# Editing a nanobody against an ArsR/SmtB transcription factor

The target is a bacterial transcription factor of the ArsR/SmtB family.

Target sequence: MKKSIVKNEDVLDEVALSISERDVELISSALTSPRRLQILKDVGAASGPYACTAISQSLQISAATLSYHIKELERAGLVEVIRDGKFMLLTLKREVLRAYAGYLSGF

Starting nanobody: QVQLQESGGGLVQPGGSLRLSCAASGFTVNDNLMYWVRQAPEKGLEWVSTILRKTDKTYYKESVKGRFTVSRDNAKNTLYLQMNSLKPEDAAQYYCATADEDAPDISLSYRGQGTQVTVSS

Predicted starting complex, target first:
């Protein structure tokens, strides 16, 4: 096997490729929605876990609509959901967003 | 009357460990959503970890996952934060906190006086 500068790039790409092609597809799909982008901005601006009831009030959307969007964000790995009975909070998984941005910027 | 008292802070080298304690009175720790939050100089409050009511289910800020462990001792009505592999960026005043279930915003939390964690070589 030939060693080259590409092998060093492969190591860096291996770290960057901790985000799979499937992850990229899910994240890209989740980010097409202006509603989901606003949810991410609100959660990211919060000092800590952010209540879903506050999101539904702020965006004036139903619980069902919010649940759909949260499910899409969670499936994409962009948020972590803290559930305690009826109580539901979101945190932003910033490392996932960084990996996605790195993937895009590495073209 | 709700009271929280943090202790266990101190000076530690990078890679070191500390265990923080939070003694609570006026409410039952197990019945409330409990947080650890921290504040470095000239920065806002930062969430560190959460432990859910009546369960051992826990959540952590990304940068502390795998290094910090929150727990509680219901007999002593006390919350703990075990901090391992400490880094300079972990230096802060640490607080335990509880918030109203209807408005679980850490900026509106009840918290104690805090305990200082300093990490330096």
């Amino acid at each position: 096997m030939k060693k080259s500068i590409v092998k060093n790039e492969d190591v860096l790409d291996e770290v960057a490729l901790s985000i799979s092609e499937r992850d990229v597809e899910l994240i890209s799909s989740a980010l097409t929605s202006p509603r989901r982008l606003q949810i991410l901005k609100d959660v990211g601006a919060a000092s800590g876990p952010y209540a879903c009831t506050a999101i539904s009030q702020s965006l004036q959307i139903s619980a069902a609509t919010l649940s759909y969007h949260i499910k899409e964000l969670e499936r994409a790995g962009l948020v972590e959901v803290i559930r305690d009975g009826k109580f539901m909070l979101l945190t932003l998984k910033r490392e996932v967003l960084r990996a996605y941005a790195g993937y895009l910027s590495g073209f | 009357q709700v009271q929280l008292q943090e202790s266990g802070g101190g000076l530690v080298q990078p890679g070191g460990s500390l265990r923080l304690s939070c003694a609570a009175s006026g409410f039952t720790v197990n019945d409330n959503l409990m947080y650890w939050v921290r504040q470095a100089p000239e920065k806002g409050l930062e969430w560190v970890s959460t432990i859910l009511r009546k369960t051992d289910k826990t959540y952590y800020k990304e940068s502390v996952k795998g290094r910090f462990t929150v727990s509680r001792d219901n007999a002593k009505n006390t919350l703990y934060l075990q901090m391992n592999s400490l880094k300079p960026e972990d230096a802060a005043q640490y607080y335990c906190a509880t918030a109203d279930e209807d408005a679980p915003d850490i900026s509106l939390s009840y918290r104690g006086q805090g305990t200082q964690v300093t990490v330096s070589s």

The site includes the target's A46–A51 loop, strands spanning E80 to T91 with a turn between them, and helix residues A54 and E95. Numbering is sequential along each chain, and residues are the binder's unless assigned to the target. All structures and effects are computational predictions, not measurements. Each step edits the best design so far, called the baseline.

## T to A at position 28, N to Y at 32, D to S at 100, I to F at 106

Q: What do these CDR1 and CDR3 edits do?

A: They are predicted to be tolerated, and the baseline stays. F106 keeps isoleucine's contact with target S47 and adds target G48 as the pose shifts. S100 grazes target F87, while positions 28 and 32 still make no lasting contact.

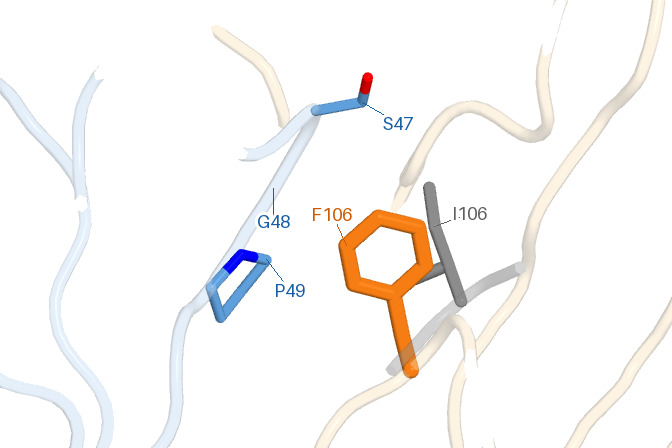
I to F at position 106 beside target S47, G48 and P49, with the old side chain gray, the new orange and the target blue. Only one of the repeated predictions is pictured each time, with dashes for its possible hydrogen bonds; the description keeps to bonds found in a majority of the models.

## L to Y at position 33, L to N at 52, Y to R at 59, P to A at 104

Q: How does editing all three CDRs fare?

A: The predicted effect is strongly negative, with no reliable pose. In the baseline, L52 meets target D84, Y59 meets target E80 and I82, and P104 meets target A51 and L89. Disturbing this packing may be responsible.

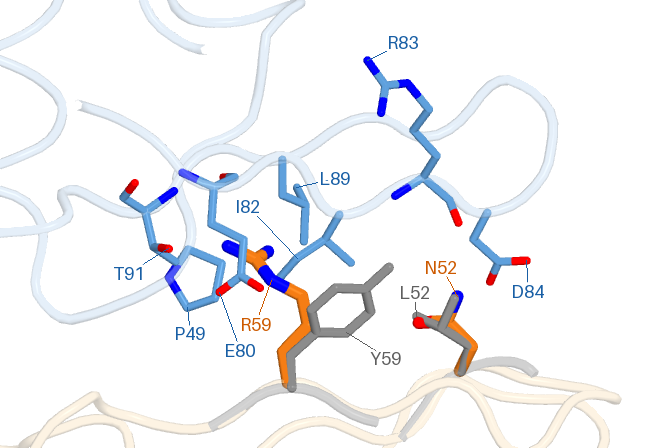
The edits to R59 and N52, overlaid on the earlier pose near target E80, I82 and D84.

## L to D at position 108

Q: What follows from an acid late in CDR3?

A: It is predicted to boost binding and joins the baseline. Neither side chain holds a target contact, but R53 gains a backbone hydrogen bond to target D84 and packing against target F87. The effect seems indirect, perhaps through loop shape.

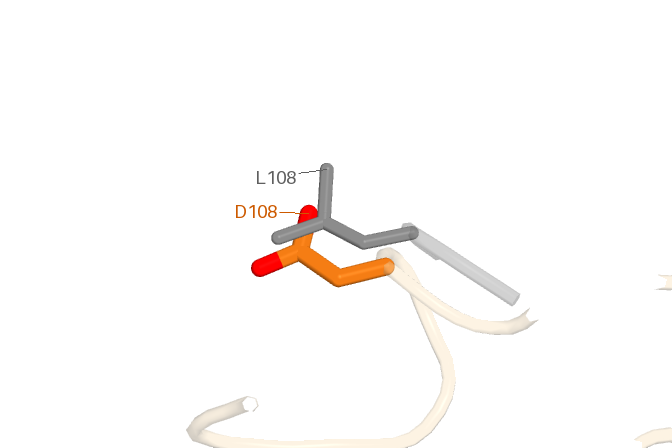
L to D at position 108, with no target residue close enough to draw.

## L to N at position 52, A to L at 99, D to S at 105, I to F at 106

Q: How do these CDR2 and CDR3 edits combine?

A: They are predicted to weaken binding greatly. N52 hydrogen-bonds to the backbone of target R83, and L99 reaches target F87. However, position 105 releases target A46 and Y50, and position 106 leaves target S47. Those loop contacts may outweigh the additions.

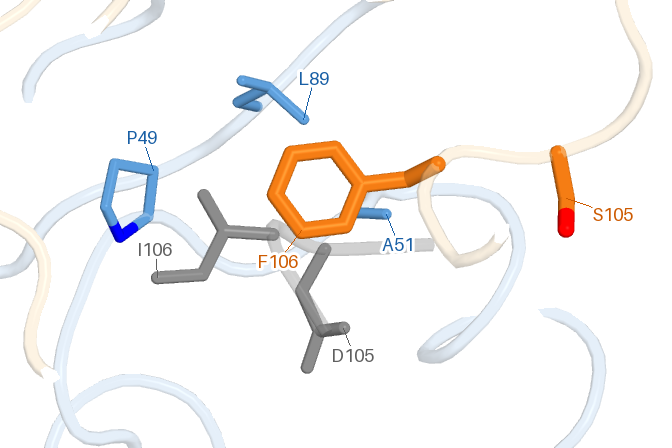
The edits to F106 and S105 near target P49, A51 and L89, with the old binder overlaid on the new pose.

## L to F at position 33

Q: Does an aromatic ring suit this CDR1 position?

A: It is predicted to diminish binding. Leucine lies against target F87, whereas phenylalanine meets target D84. R53 also loses target F87, and P104 loses its backbone hydrogen bond with target A51, suggesting that the ring unsettles the wider interface.

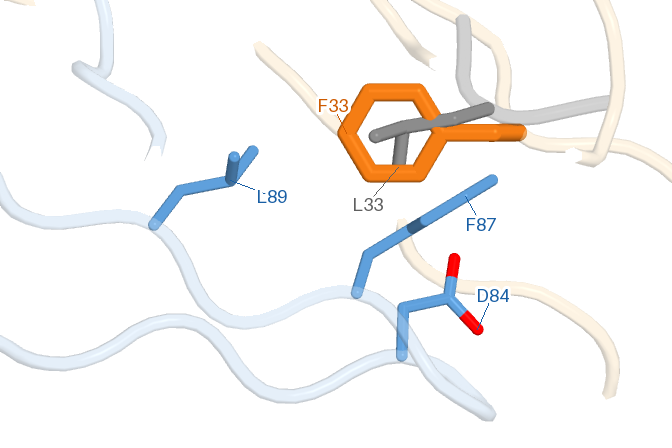
L to F at position 33 beside target D84, F87 and L89.

## V to F at position 29, L to S at 52, A to I at 99, D to S at 100

Q: What comes of two serines and two larger hydrophobic residues?

A: The set is predicted to strengthen binding greatly, and all four edits enter the baseline. Only S52 steadily touches the target, at D84, where a small polar group plausibly suits the acid better than leucine. L33 gains target D84, T50 gains target I82, and D105 gains target S47. This step alone cannot divide the credit.

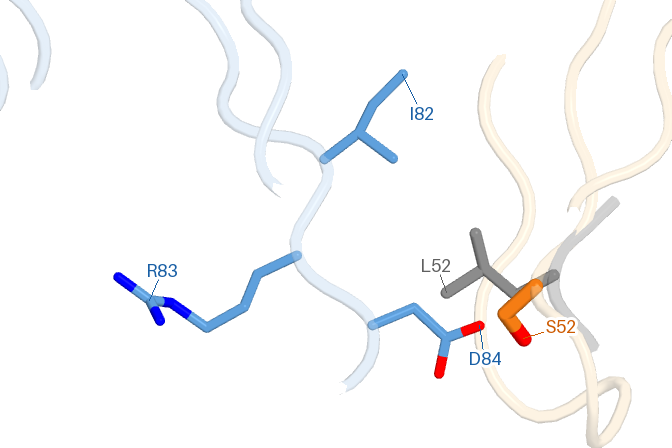
L to S at position 52 beside target I82, R83 and D84.

## S to H at position 52, A to F at 103, P to L at 104, S to L at 107

Q: What happens with four larger side chains?

A: They are predicted to be very damaging, leaving the pose uncertain. The baseline's P104 rests on target Y50 and bonds backbone to backbone with target A51. Its rigid ring may support that geometry, though any of the edits could contribute.

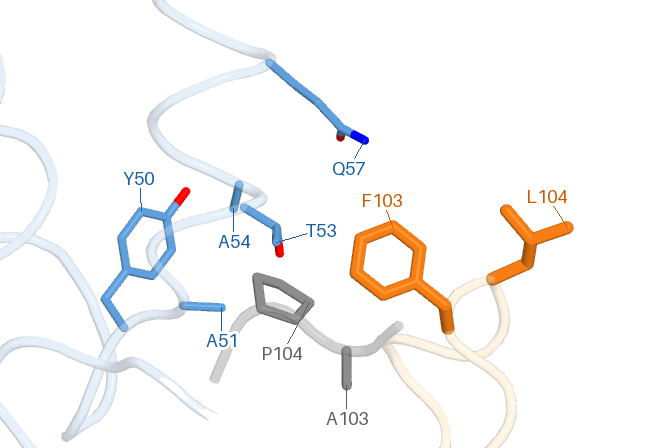
The edits to L104 and F103, overlaid on the earlier pose near target Y50, A51 and A54.

## S to G at position 52, R to G at 53, Y to A at 59, P to D at 104

Q: What if CDR2 is trimmed and CDR3 gains an acid?

A: Predicted binding weakens sharply, and the pose moves. G53 keeps a backbone hydrogen bond to target D84 but lacks arginine's salt bridge there and its packing against target F87. A59 retains target I82 but loses target E80, and D104 gives up proline's contacts. The losses probably add up.

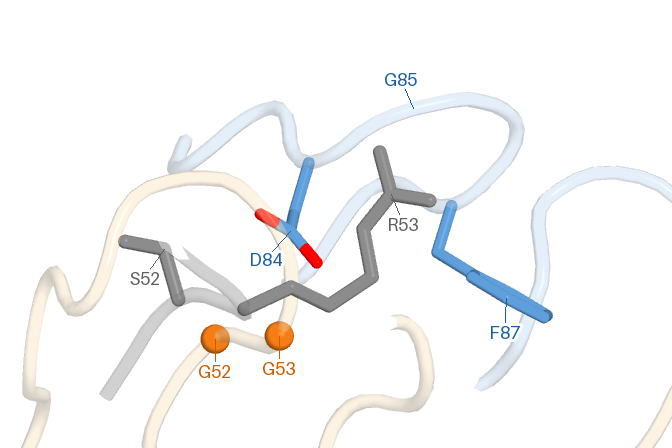
The edits to G53 and G52 beside target D84, G85 and F87.

## L to F at position 33, S to D at 52, R to K at 53, S to I at 107

Q: How does this mix of charge and size edits fare?

A: The predicted effect is strongly negative, and no dependable pose emerges. D52 could repel target D84, while lysine keeps the charge of R53 without its flat hydrogen-bonding group. Neither explanation is tested alone.

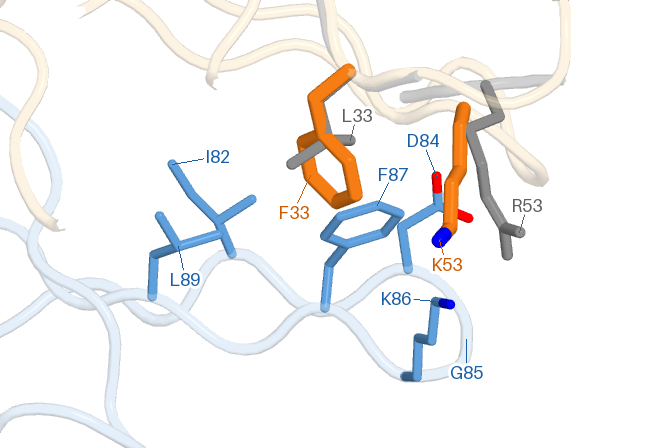
The edits to F33 and K53, overlaid on the earlier pose near target D84 and F87.

## T to F at position 50, P to L at 104, D to M at 105, I to S at 106

Q: What does replacing T50 and three consecutive CDR3 residues do?

A: It is predicted to diminish binding severely, with the pose unresolved. In the baseline, T50 touches target I82, and residues 104–106 each hydrogen-bond to the target loop's backbone. Replacing all three may disrupt that pairing.

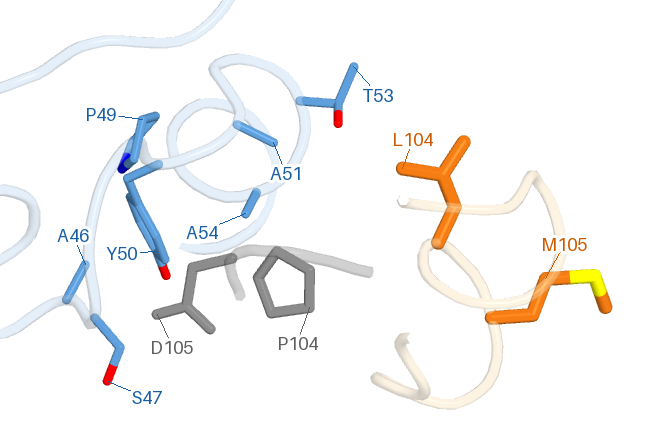
The edits to L104 and M105, overlaid on the earlier pose near target A46, S47, Y50 and A51.

## I to F at position 106

Q: How does this CDR3 edit behave alone?

A: It is predicted to be highly damaging. Isoleucine lies against target S47 and shares a backbone hydrogen bond with it. Phenylalanine sits on target G48 and P49 instead, and D105 also loses target S47. Its earlier tolerance, among other edits, may reflect a baseline without these hydrogen bonds to lose.

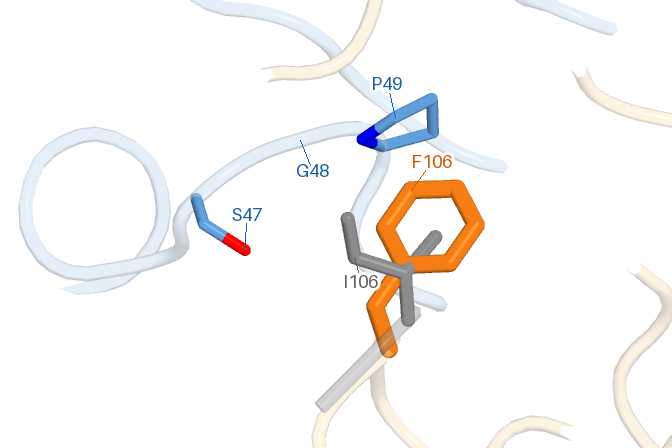
I to F at position 106 beside target S47, G48 and P49.

## S to L at position 52

Q: What if leucine returns to CDR2?

A: Predicted binding falls steeply. Leucine touches target I82 as well as D84, but the pose shifts: T50 loses target I82, L33 loses target D84, and W47 loses target T91. Serine therefore matters in this baseline, probably by leaving its neighbours room.

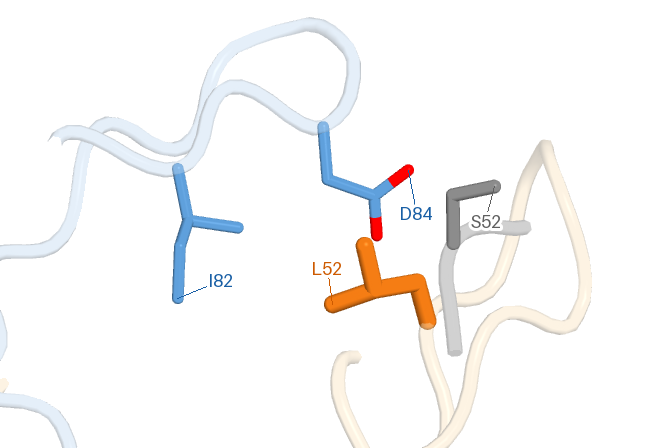
S to L at position 52 beside target I82 and D84.

## L to I at position 33, S to R at 52, R to K at 53, D to S at 105

Q: Does a more positively charged surface suit the site?

A: This set is predicted to weaken binding greatly and yields no trustworthy pose. Although target D84 is acidic, R52 may be too bulky beside it. The other edits alter residues holding target F87 and S47, so the cause remains open.

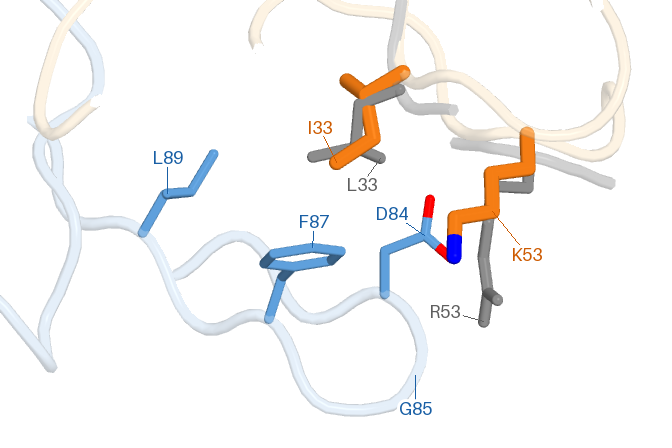
The edits to K53 and I33 beside target D84, F87 and L89.

## D to R at position 105

Q: What does reversing this CDR3 charge do?

A: The predicted effect is strongly negative. Aspartate fits against target A46, S47 and Y50 and hydrogen-bonds to that serine's backbone. Arginine only brushes target A54 in a shifted pose, and P104 and I106 lose their backbone bonds. The short acid appears to anchor the whole segment.

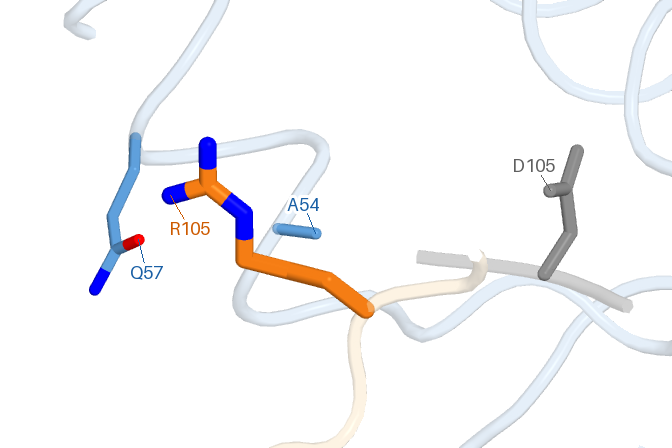
D to R at position 105 near target A54 and Q57, with the old binder overlaid on the new pose.

## D to G at position 31

Q: What follows from removing this CDR1 side chain?

A: The edit is predicted to be tolerated, and the baseline stays. Both residues merely graze target F87, so the acid seems to contribute little.

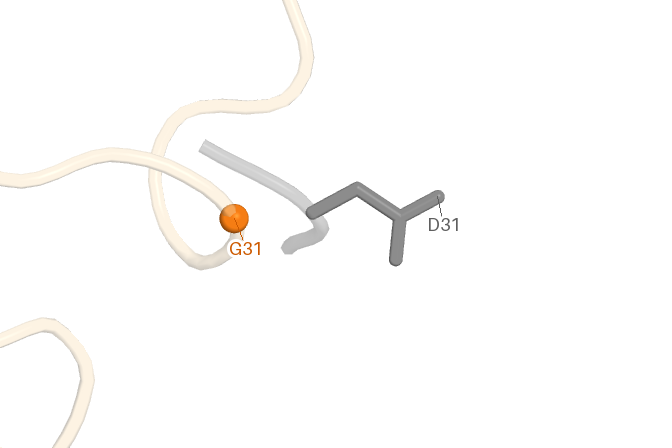
D to G at position 31, with no target residue close enough to draw.

## L to I at position 33, R to H at 53, Y to Q at 59, P to V at 104

Q: How do these edits across the CDRs fare?

A: They are predicted to be very damaging, with no convincing pose. Histidine, shorter and mostly neutral, is unlikely to reproduce the R53 salt bridge with target D84. Glutamine lacks the ring that Y59 offers target E80 and I82. Their separate effects are unknown.

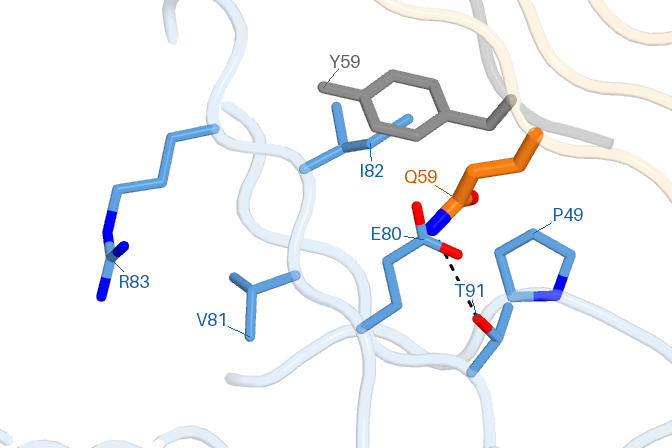
Y to Q at position 59 beside target E80 and I82.

## A to I at position 103

Q: Does a branched side chain suit this CDR3 position?

A: It is predicted to diminish binding. Alanine skims target A51, while isoleucine finds no lasting contact. D105 loses its packing with target S47, and I106 its backbone bond there, suggesting that the added bulk reshapes CDR3.

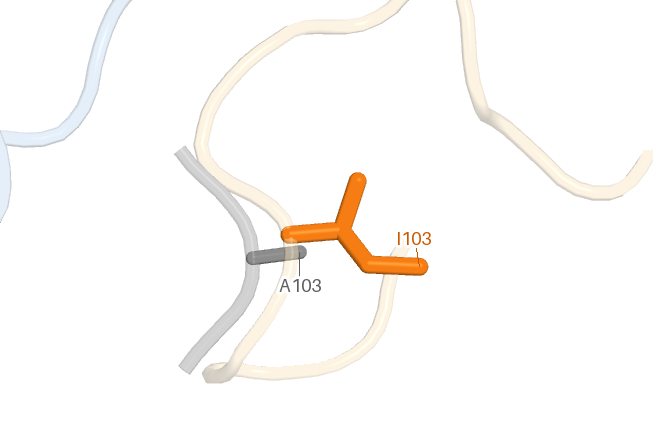
A to I at position 103, with no target residue close enough to draw.

## I to N at position 106

Q: What does a polar residue of similar size do here?

A: It is predicted to weaken binding severely, and the pose becomes uncertain. Asparagine could make the same backbone bond with target S47, so isoleucine's branched, nonpolar shape probably helps hold that bond in place.

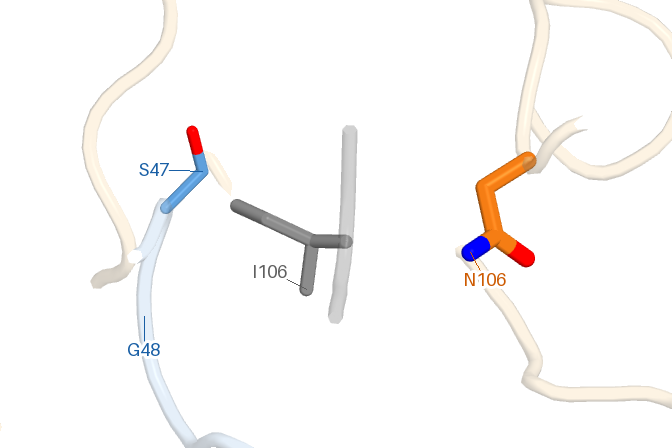
I to N at position 106, overlaid on the earlier pose near target S47 and G48.

## S to L at position 52, I to A at 99, A to P at 103, S to A at 109

Q: How does L52 combine with three CDR3 edits?

A: The predicted effect is strongly negative, without a reliable pose. L52, already unfavourable alone beside target D84, may suffice, and proline could constrain CDR3 near target A51. I99 and S109 have no stable contacts to explain the loss.

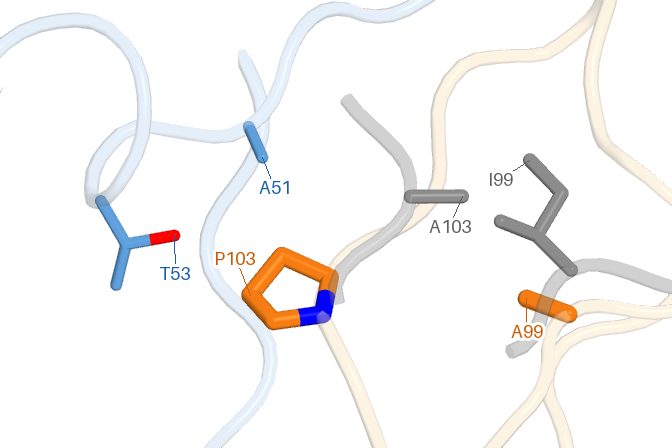
The edits to P103 and A99, overlaid on the earlier pose near target A51 and T53.

## What this target wants from a binder

The best design carries V to F at position 29, L to S at 52, A to I at 99, D to S at 100 and L to D at 108. It is predicted to bind far better than the start, with a confidently modelled interface.

Final nanobody: QVQLQESGGGLVQPGGSLRLSCAASGFTFNDNLMYWVRQAPEKGLEWVSTISRKTDKTYYKESVKGRFTVSRDNAKNTLYLQMNSLKPEDAAQYYCATISEDAPDISDSYRGQGTQVTVSS

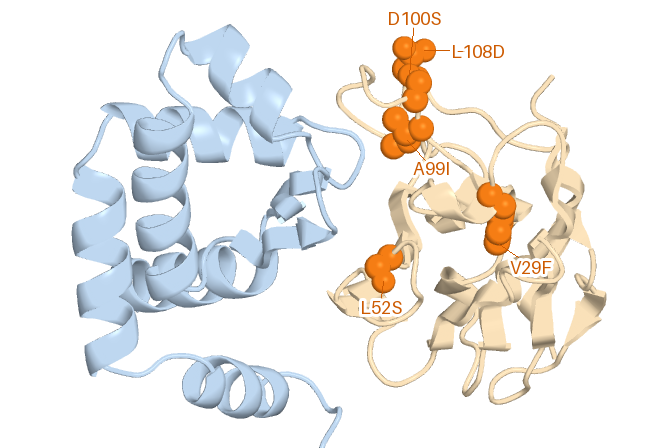
The final complex, with the target pale blue, the binder pale orange and side chains that differ from the start as orange spheres.

The predictions favor two contact patches. Around target D84 and F87, they favor R53 for its salt bridge and hydrogen bonds, small polar S52 and aliphatic L33. Along the target's A46–A51 loop, they favor rigid P104, short acidic D105 and branched nonpolar I106, all hydrogen-bonded to the target backbone, with small A103 alongside.

Aromatic W47 and Y59 add packing, as does T50, and E101 forms a salt bridge with target K86, though none is edited alone. Away from the contacts, aspartate is favored over leucine at position 108.

The predictions disfavor extra bulk at positions 33, 52 and 103, arginine at 105, and phenylalanine or asparagine at 106. Here, a new contact tends not to pay when it displaces the hydrogen bonds and packing around it.